A phenylalanine stands out from one strand of our target, a bacterial VOC domain-containing protein, and a nanobody gathers its framework and loops around the ring. What does this surface ask of its partner? Every structure and binding outcome here comes from prediction; none has been measured.

The target sequence: MSNQPKFEATFPFQEDVLALPVVDLDTTSSWYAQAFGMVEVERKDQPNPTVILERDDVTIGFSINGRDASQDGAAILVSNIQGIKSELEAKGVEIGNWRVDERDGRRFQVFFVVAPDGLCYCFNEPI

The starting nanobody: EVQLVESGGGLVQPGGSLTLSCAASGFTFSDNVMAWYRQAPGKKRELVAGVSSGGLTLYMDSVKGRFTISRDNAKNSVYLQMNSLRAEDTAVYYCAAIDRKTHYFAYWGQGTLVTVSS

Computed backbone of the complex, before any changes:
Amino acid sequence: MSNQPKFEATFPFQEDVLALPVVDLDTTSSWYAQAFGMVEVERKDQPNPTVILERDDVTIGFSINGRDASQDGAAILVSNIQGIKSELEAKGVEIGNWRVDERDGRRFQVFFVVAPDGLCYCFNEPI
Amino acid sequence: EVQLVESGGGLVQPGGSLTLSCAASGFTFSDNVMAWYRQAPGKKRELVAGVSSGGLTLYMDSVKGRFTISRDNAKNSVYLQMNSLRAEDTAVYYCAAIDRKTHYFAYWGQGTLVTVSS
């Protein structure tokens, strides 16, 4: 296992991990910078107002697009998931359903975070 | 033994076409969303396209209309048809499997290089 906690990849729950639904770009950028350790790298107005954030060469984007955040979000593959969990806890983020699951004879450490915007994130790492 | 094996990469001129293939074995293919990611040298890895077991597709904006993802569940294979290729499409392309129920990233391939150059 890597000692360095890192984001490795994302996959959207719904349509587009570069356009997750939010209602305000500035509060979104601030929260993800503080909580997920991300930095803002781009803003654009087309097709919708959007901010793109990055951590560890992984990008996530957030758009004011009218979609419902409550069932949306992303899977986030990480390295050193315990380190990621500790970072989030130190920043006041509530960790949900921390557990080990099994699929196809392989085991995964997993937990969930619900951001203030309602978006859900499934942090996972295969063991 | 689980394997995802990409093929079909190579050198192609701008405006050209390539078809990438990914052959899967050792797991229940139909339980996974299949996806292509790419990583250019010195750049971030990014999702290119995905396809659910039921055939629902998604694409990043920069490839919409040029790339087509498809899957053949009987052959445990996923494909990426790339048309109207541009220099910015130069990257190593990776096949990935994401468990459709849990959203865990189950498996990754080794990658195949696509170079778009005149």

Numbering is sequential along each chain, with no antibody scheme. That phenylalanine is target F11, surrounded by binder V33, A35, L47, I98 and F105. All substitutions are in the binder, and each variant is compared with the template, the best design so far.

## Variant 1: Y104P/F105E

In CDR3, Y104 hydrogen-bonds to target D101 and lies against F108, V110, C122 and N124. Binder F105 nestles among target A9, T10, F11, A75, I76 and L77, its backbone bonded to N124. Does Y104P/F105E improve predicted binding?

Result: No, it is a large regression, with no reliable pose. Proline constrains the backbone and glutamate brings charge to a largely nonpolar patch, so either could be responsible.

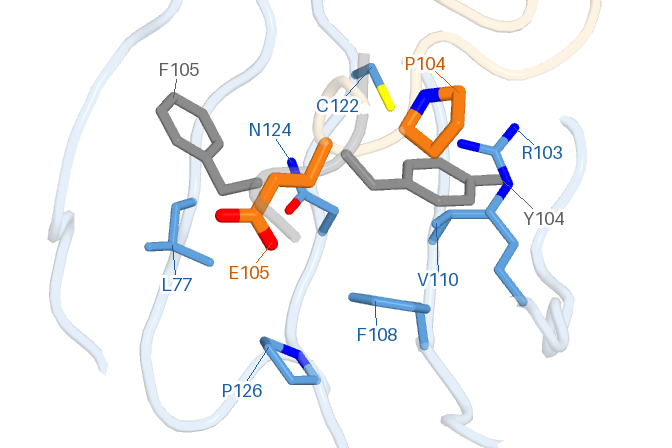
Y104P/F105E near target L77, F108 and N124, with old side chains gray, new ones orange and target residues blue. These views use one predicted model apiece and draw its polar contacts as dashes; the discussion ignores those that don't recur across predictions.

## Variant 2: H103T/F105Y

Binder H103 touches target F13, beside the patch that holds binder F105. Suppose H103T/F105Y were present. Would we expect a poorer binder?

Result: Yes, a far poorer one, which cannot be placed with confidence. Threonine may fall short of F13, and tyrosine's hydroxyl may fit badly.

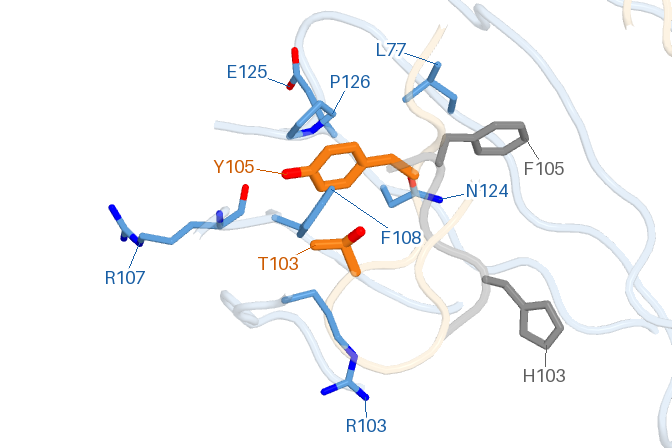
H103T/F105Y laid onto the template's pose, near target L77, F108 and N124.

## Variant 3: Y104W/Y107L

Binder Y104 bonds to target D101, while Y107, further along CDR3, leans on target R106. What is the net effect of Y104W/Y107L?

Result: A net loss in predicted binding, and an uncertain pose. Tryptophan is aromatic but bulkier and lacks the hydroxyl, which may matter, though the leucine could contribute too.

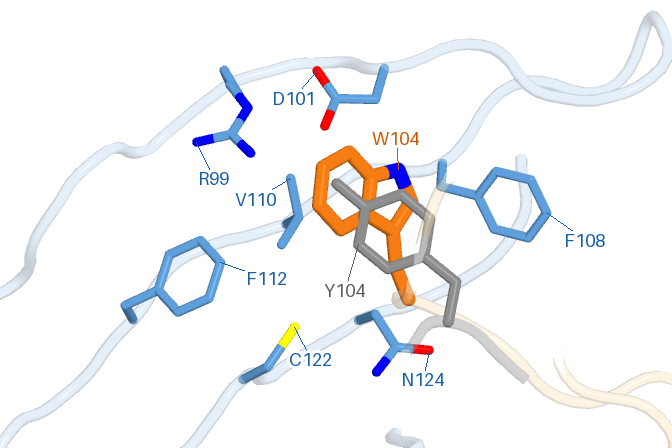
Y104W overlaid on the template's pose, among target D101, F108, V110 and C122.

## Variant 4: I98V/H103G

In CDR3, I98 meets target F11 and H103 meets target F13. Does I98V/H103G improve modelled binding?

Result: No, it is a severe regression, and no dependable pose emerges. Both substitutions plausibly remove cover from the target's rings, and glycine may also loosen the loop.

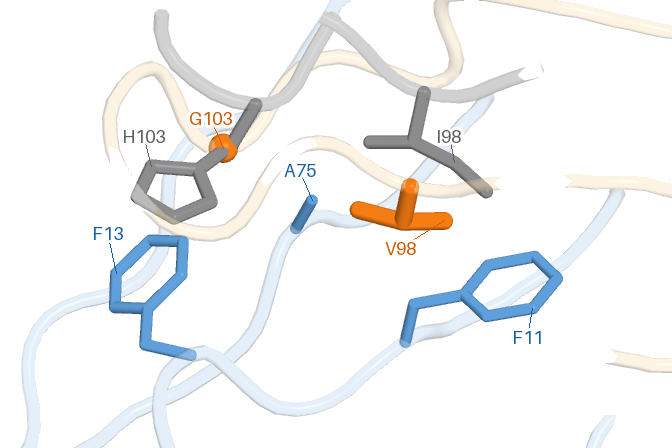
I98V/H103G beside target F11, F13 and A75.

## Variant 5: Y104L/F105W

Return to binder Y104, against target D101 and F108, and binder F105, against target F11 and L77. Would Y104L/F105W make a poorer binder?

Result: Yes, far poorer by prediction, with its placement unresolved. Leucine cannot supply tyrosine's hydrogen bond, and tryptophan may be too large for the space phenylalanine fills.

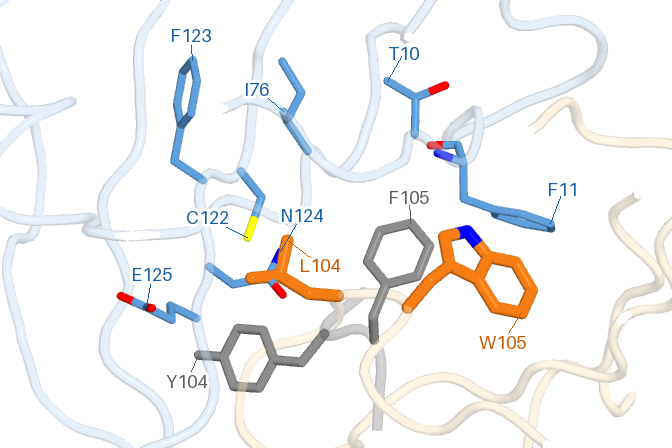
Y104L/F105W superimposed on the template's pose, near target F11, I76, C122 and N124.

## Variant 6: F27L/H103Y

F27 in CDR1 only grazes target D104, and binder H103 rests on target F13. What is the net effect of F27L/H103Y?

Result: A predicted net loss. Without a trustworthy pose, contacts cannot explain it. Phenylalanine here often supports the fold of CDR1, so we cannot simply blame the tyrosine.

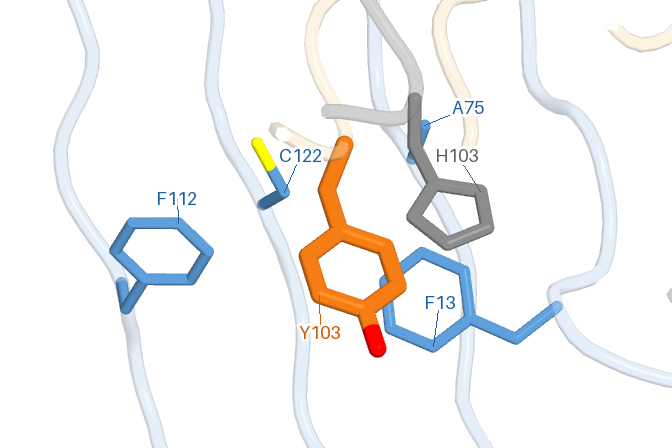
H103Y near target F13, A75, F112 and C122.

## Variant 7: I98V/A106D

Binder I98 contacts target F11, and the backbone of A106 in CDR3 hydrogen-bonds to target R106. Is I98V/A106D an improvement?

Result: No, computed binding regresses, and the pose is unsettled. Aspartate near arginine sounds attractive, but any attraction may be outweighed by the cost of shedding water, or by valine's shorter reach toward F11.

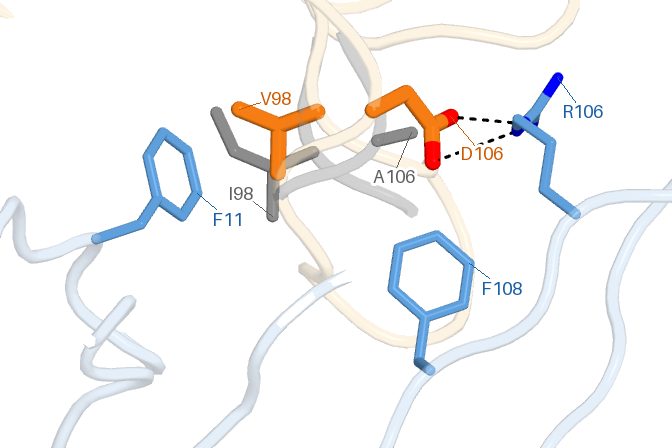
I98V/A106D with target F11, R106 and F108.

## Variant 8: N32Y

N32 in CDR1 makes no lasting contact with the target. Suppose N32Y were present. Would the binder be poorer?

Result: No, it is predicted to be far better, and becomes the template. Y32 hydrogen-bonds to D104 in a target loop, and L58 in CDR2 now meets target F11. This lone substitution earns the credit, probably because tyrosine spans a gap that asparagine cannot.

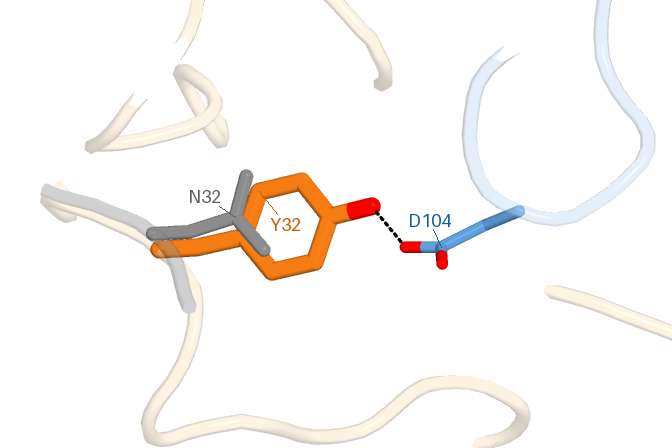
N32Y beside target D104.

## Variant 9: H103Y/F105L

Binder H103 still touches target F13, and binder F105 fills the patch around target F11, A75 and L77. What is the net effect of H103Y/F105L?

Result: A net loss in modelled binding. Y103 reaches both F11 and F13, but L105 keeps only L77 and loses the backbone bond to target N124. Binder A35 also leaves F11. The underfilled patch seems the likelier cause.

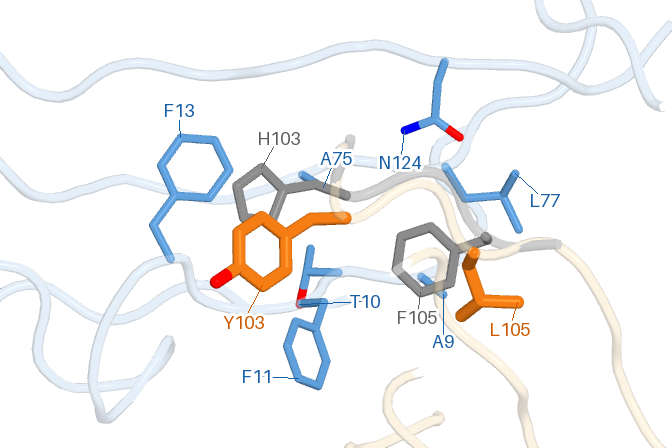
H103Y/F105L among target F11, F13, L77 and N124.

## Variant 10: S30T/H103W

S30 in CDR1 has no consistent target partner, while binder H103 has target F13. Does S30T/H103W improve binding?

Result: Yes, a predicted improvement, and both substitutions join the template. W103 covers target F11 and F13, and its backbone bonds to target N124. T30 remains unengaged, so the broader ring probably drives the gain, although it is not tested alone.

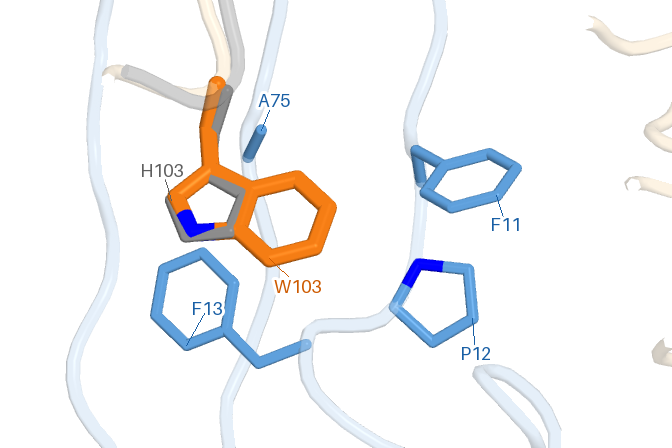
H103W with target F11, P12, F13 and A75.

## Variant 11: L58M/W103I

Binder L58 and W103 both touch target F11, and the tryptophan also engages target F13 and N124. Would L58M/W103I give a poorer binder?

Result: Yes, a much poorer one in the prediction. M58 keeps F11 and adds target P12. I103 touches target F13 and A75 but gives up F11 and the backbone bond, which suggests that a branched side chain replaces the flat ring poorly.

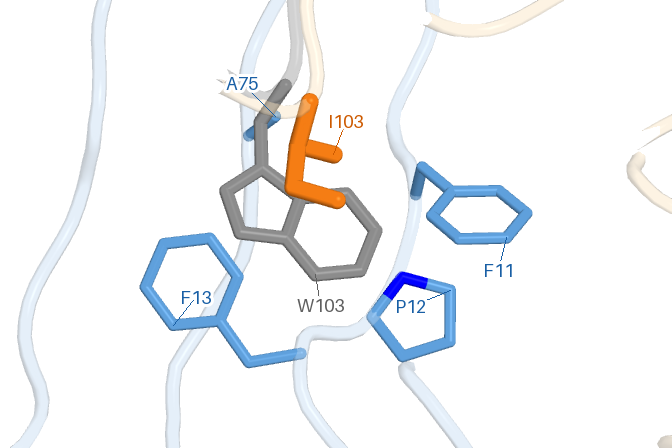
W103I against target F11, F13 and A75.

## Variant 12: Y104P/F105G

Binder Y104 and F105 together span the target's strands from D101 and F108 across to F11 and L77. Where does Y104P/F105G leave binding overall?

Result: At a heavy predicted loss, with no convincing pose. Neither proline nor glycine can replace an aromatic surface, and together they probably reshape CDR3.

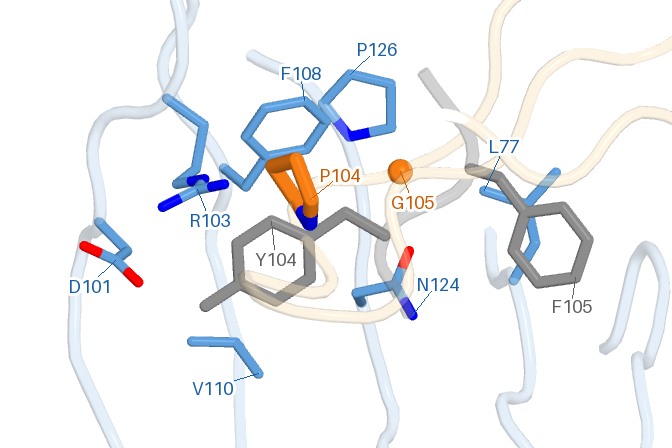
Y104P/F105G placed on the template's pose, near target L77, D101, F108 and N124.

## Variant 13: F105Y

The ring of binder F105 sits among target A9, F11, A75 and L77. F105Y adds just a hydroxyl. Is that an improvement?

Result: No, predicted binding regresses sharply, and the pose becomes doubtful. Here the effect belongs to one position. The patch apparently lacks either room or a polar partner for the hydroxyl, which could also account for variant 2.

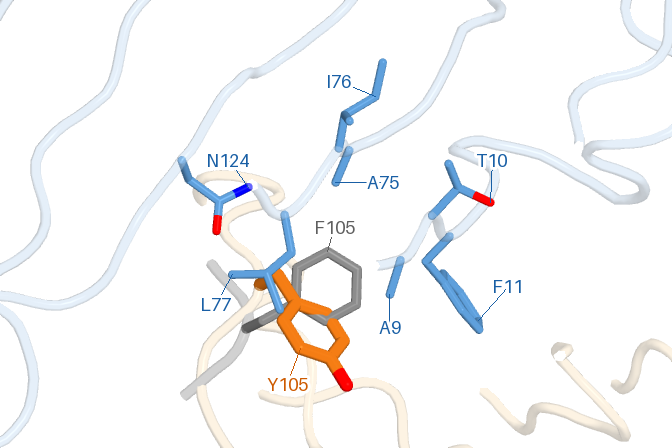
F105Y among target A9, F11, A75 and L77.

## Variant 14: Y107A

Binder Y107 lies against target R106. Suppose Y107A removed its ring. Would the binder be poorer?

Result: No, it is predicted to be about as good as before, and the template keeps Y107. A107 has no persistent contact, but binder V2 now touches R106. Either that compensates, or the tyrosine's contact is worth little.

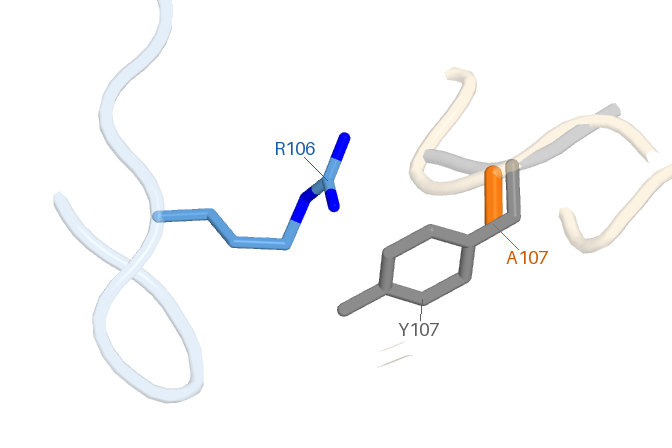
Y107A beside target R106.

## Variant 15: W103Y/Y104R

Binder W103 covers target F11 and F13, and binder Y104 bonds to target D101. What is the net effect of W103Y/Y104R?

Result: A large computed loss, in a different pose. Y103 now touches target T10 and L18. R104 also meets L18 and sits near the like charge of target K44, forming no salt bridge to D101. Arginine may be a poor match for the partly nonpolar surface that tyrosine occupies.

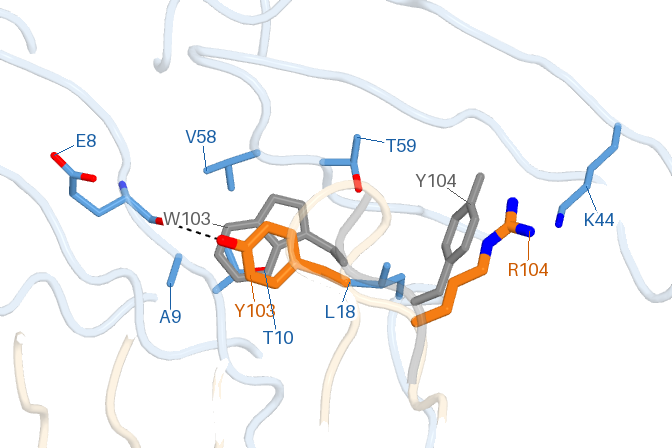
W103Y/Y104R near target T10, L18 and K44, with the old binder laid onto the new pose.

## Variant 16: D31L/W103H

D31 in CDR1 sits near target D104, another acid. Binder W103 contacts target F11 and F13 and bonds through its backbone to N124. Does D31L/W103H improve binding?

Result: Yes, a large predicted improvement, and this becomes the template. L31 rests against D104, while H103 keeps both phenylalanines without the backbone bond. New hydrogen bonds join binder T28 to D104, and framework Q39 and R45 to target D57. Relieving charge repulsion probably lets the binder settle closer, but the pair cannot tell us whether histidine itself beats tryptophan.

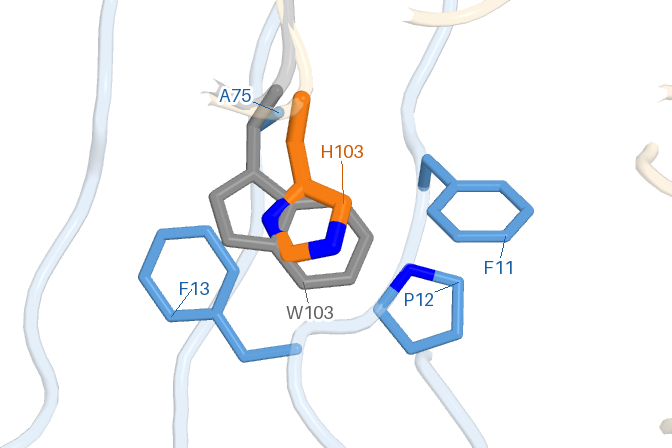
W103H next to target F11, P12, F13 and A75.

## Variant 17: D99K/A106D

D99 in CDR3 forms a salt bridge with target R103. Binder A106 bonds through its backbone to target R106 and touches F108. Would D99K/A106D make a poorer binder?

Result: Yes, one expected to be far poorer, with no clear placement. Lysine would turn attraction into repulsion, and aspartate would put charge against a nonpolar ring. Both may hurt.

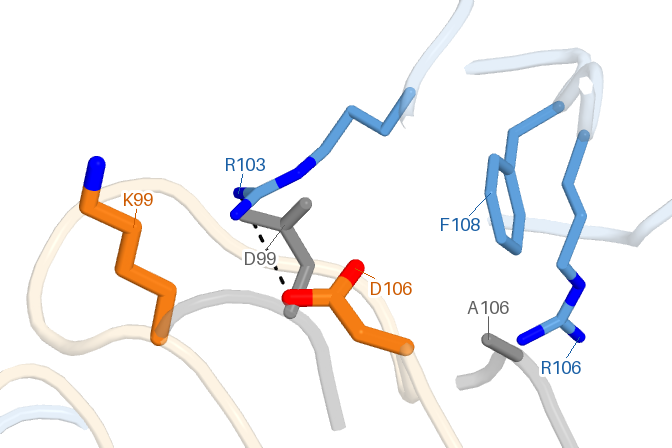
D99K/A106D with target R103, R106 and F108.

## Variant 18: L58Y/I98V

Binder L58 and I98 approach target F11 from CDR2 and CDR3. What is the net effect of L58Y/I98V?

Result: A large net loss in predicted binding. V98 still touches F11, but Y58 leaves it for target E15. Looser packing around F11 is a plausible cause. Every variant containing I98V loses ground, though none isolates it.

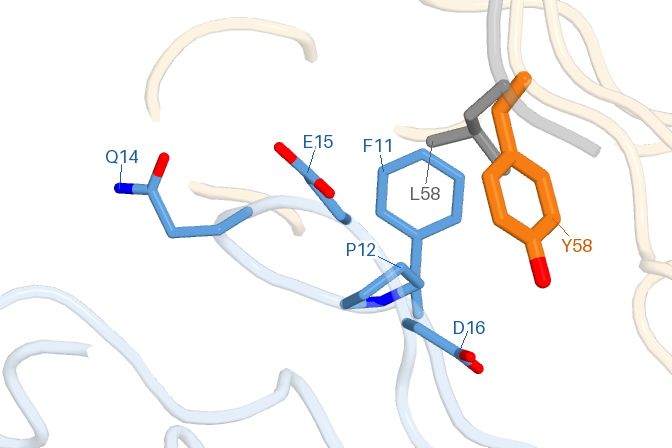
L58Y near target F11, P12, E15 and D16.

## What the target asks for

The best design comes from variant 16 and carries S30T/D31L/N32Y, with position 103 back at its starting histidine. It is predicted to bind far better than the start, with a confidently modelled interface.

Its sequence: EVQLVESGGGLVQPGGSLTLSCAASGFTFTLYVMAWYRQAPGKKRELVAGVSSGGLTLYMDSVKGRFTISRDNAKNSVYLQMNSLRAEDTAVYYCAAIDRKTHYFAYWGQGTLVTVSS

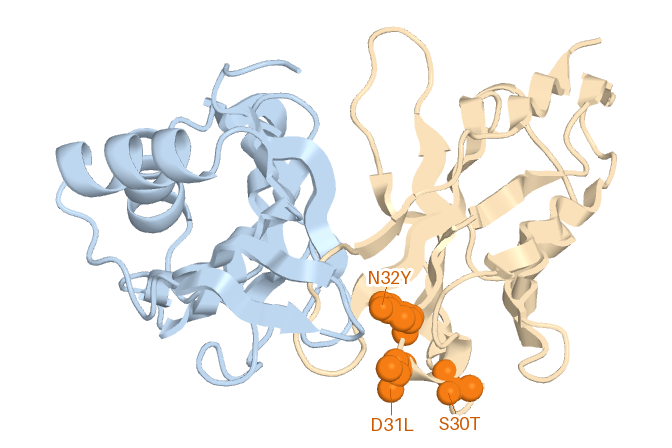
The final complex, target pale blue and binder pale orange, with the side chains of S30T/D31L/N32Y as orange spheres.

The predictions favor an aromatic core in CDR3: phenylalanine at 105 for the nonpolar patch by target F11 and L77, tyrosine at 104 to combine packing with a bond to target D101, and histidine or tryptophan at 103 over target F11 and F13. In CDR1, they favor tyrosine at 32 to reach target D104, with an uncharged residue such as leucine at 31.

Around that core, the favored design keeps aliphatic L58 and I98 against target F11, acidic D99 opposite target R103, and a small A106. Binder position 107 tolerates the loss of its ring.

What should we avoid? The clearest predicted penalty is for a hydroxyl on binder F105. With less certainty, because the substitutions come in pairs, the predictions also disfavor resizing that side chain, replacing binder Y104, removing the ring at 103, and placing an acid at 31 or 106 or a positive charge at 99.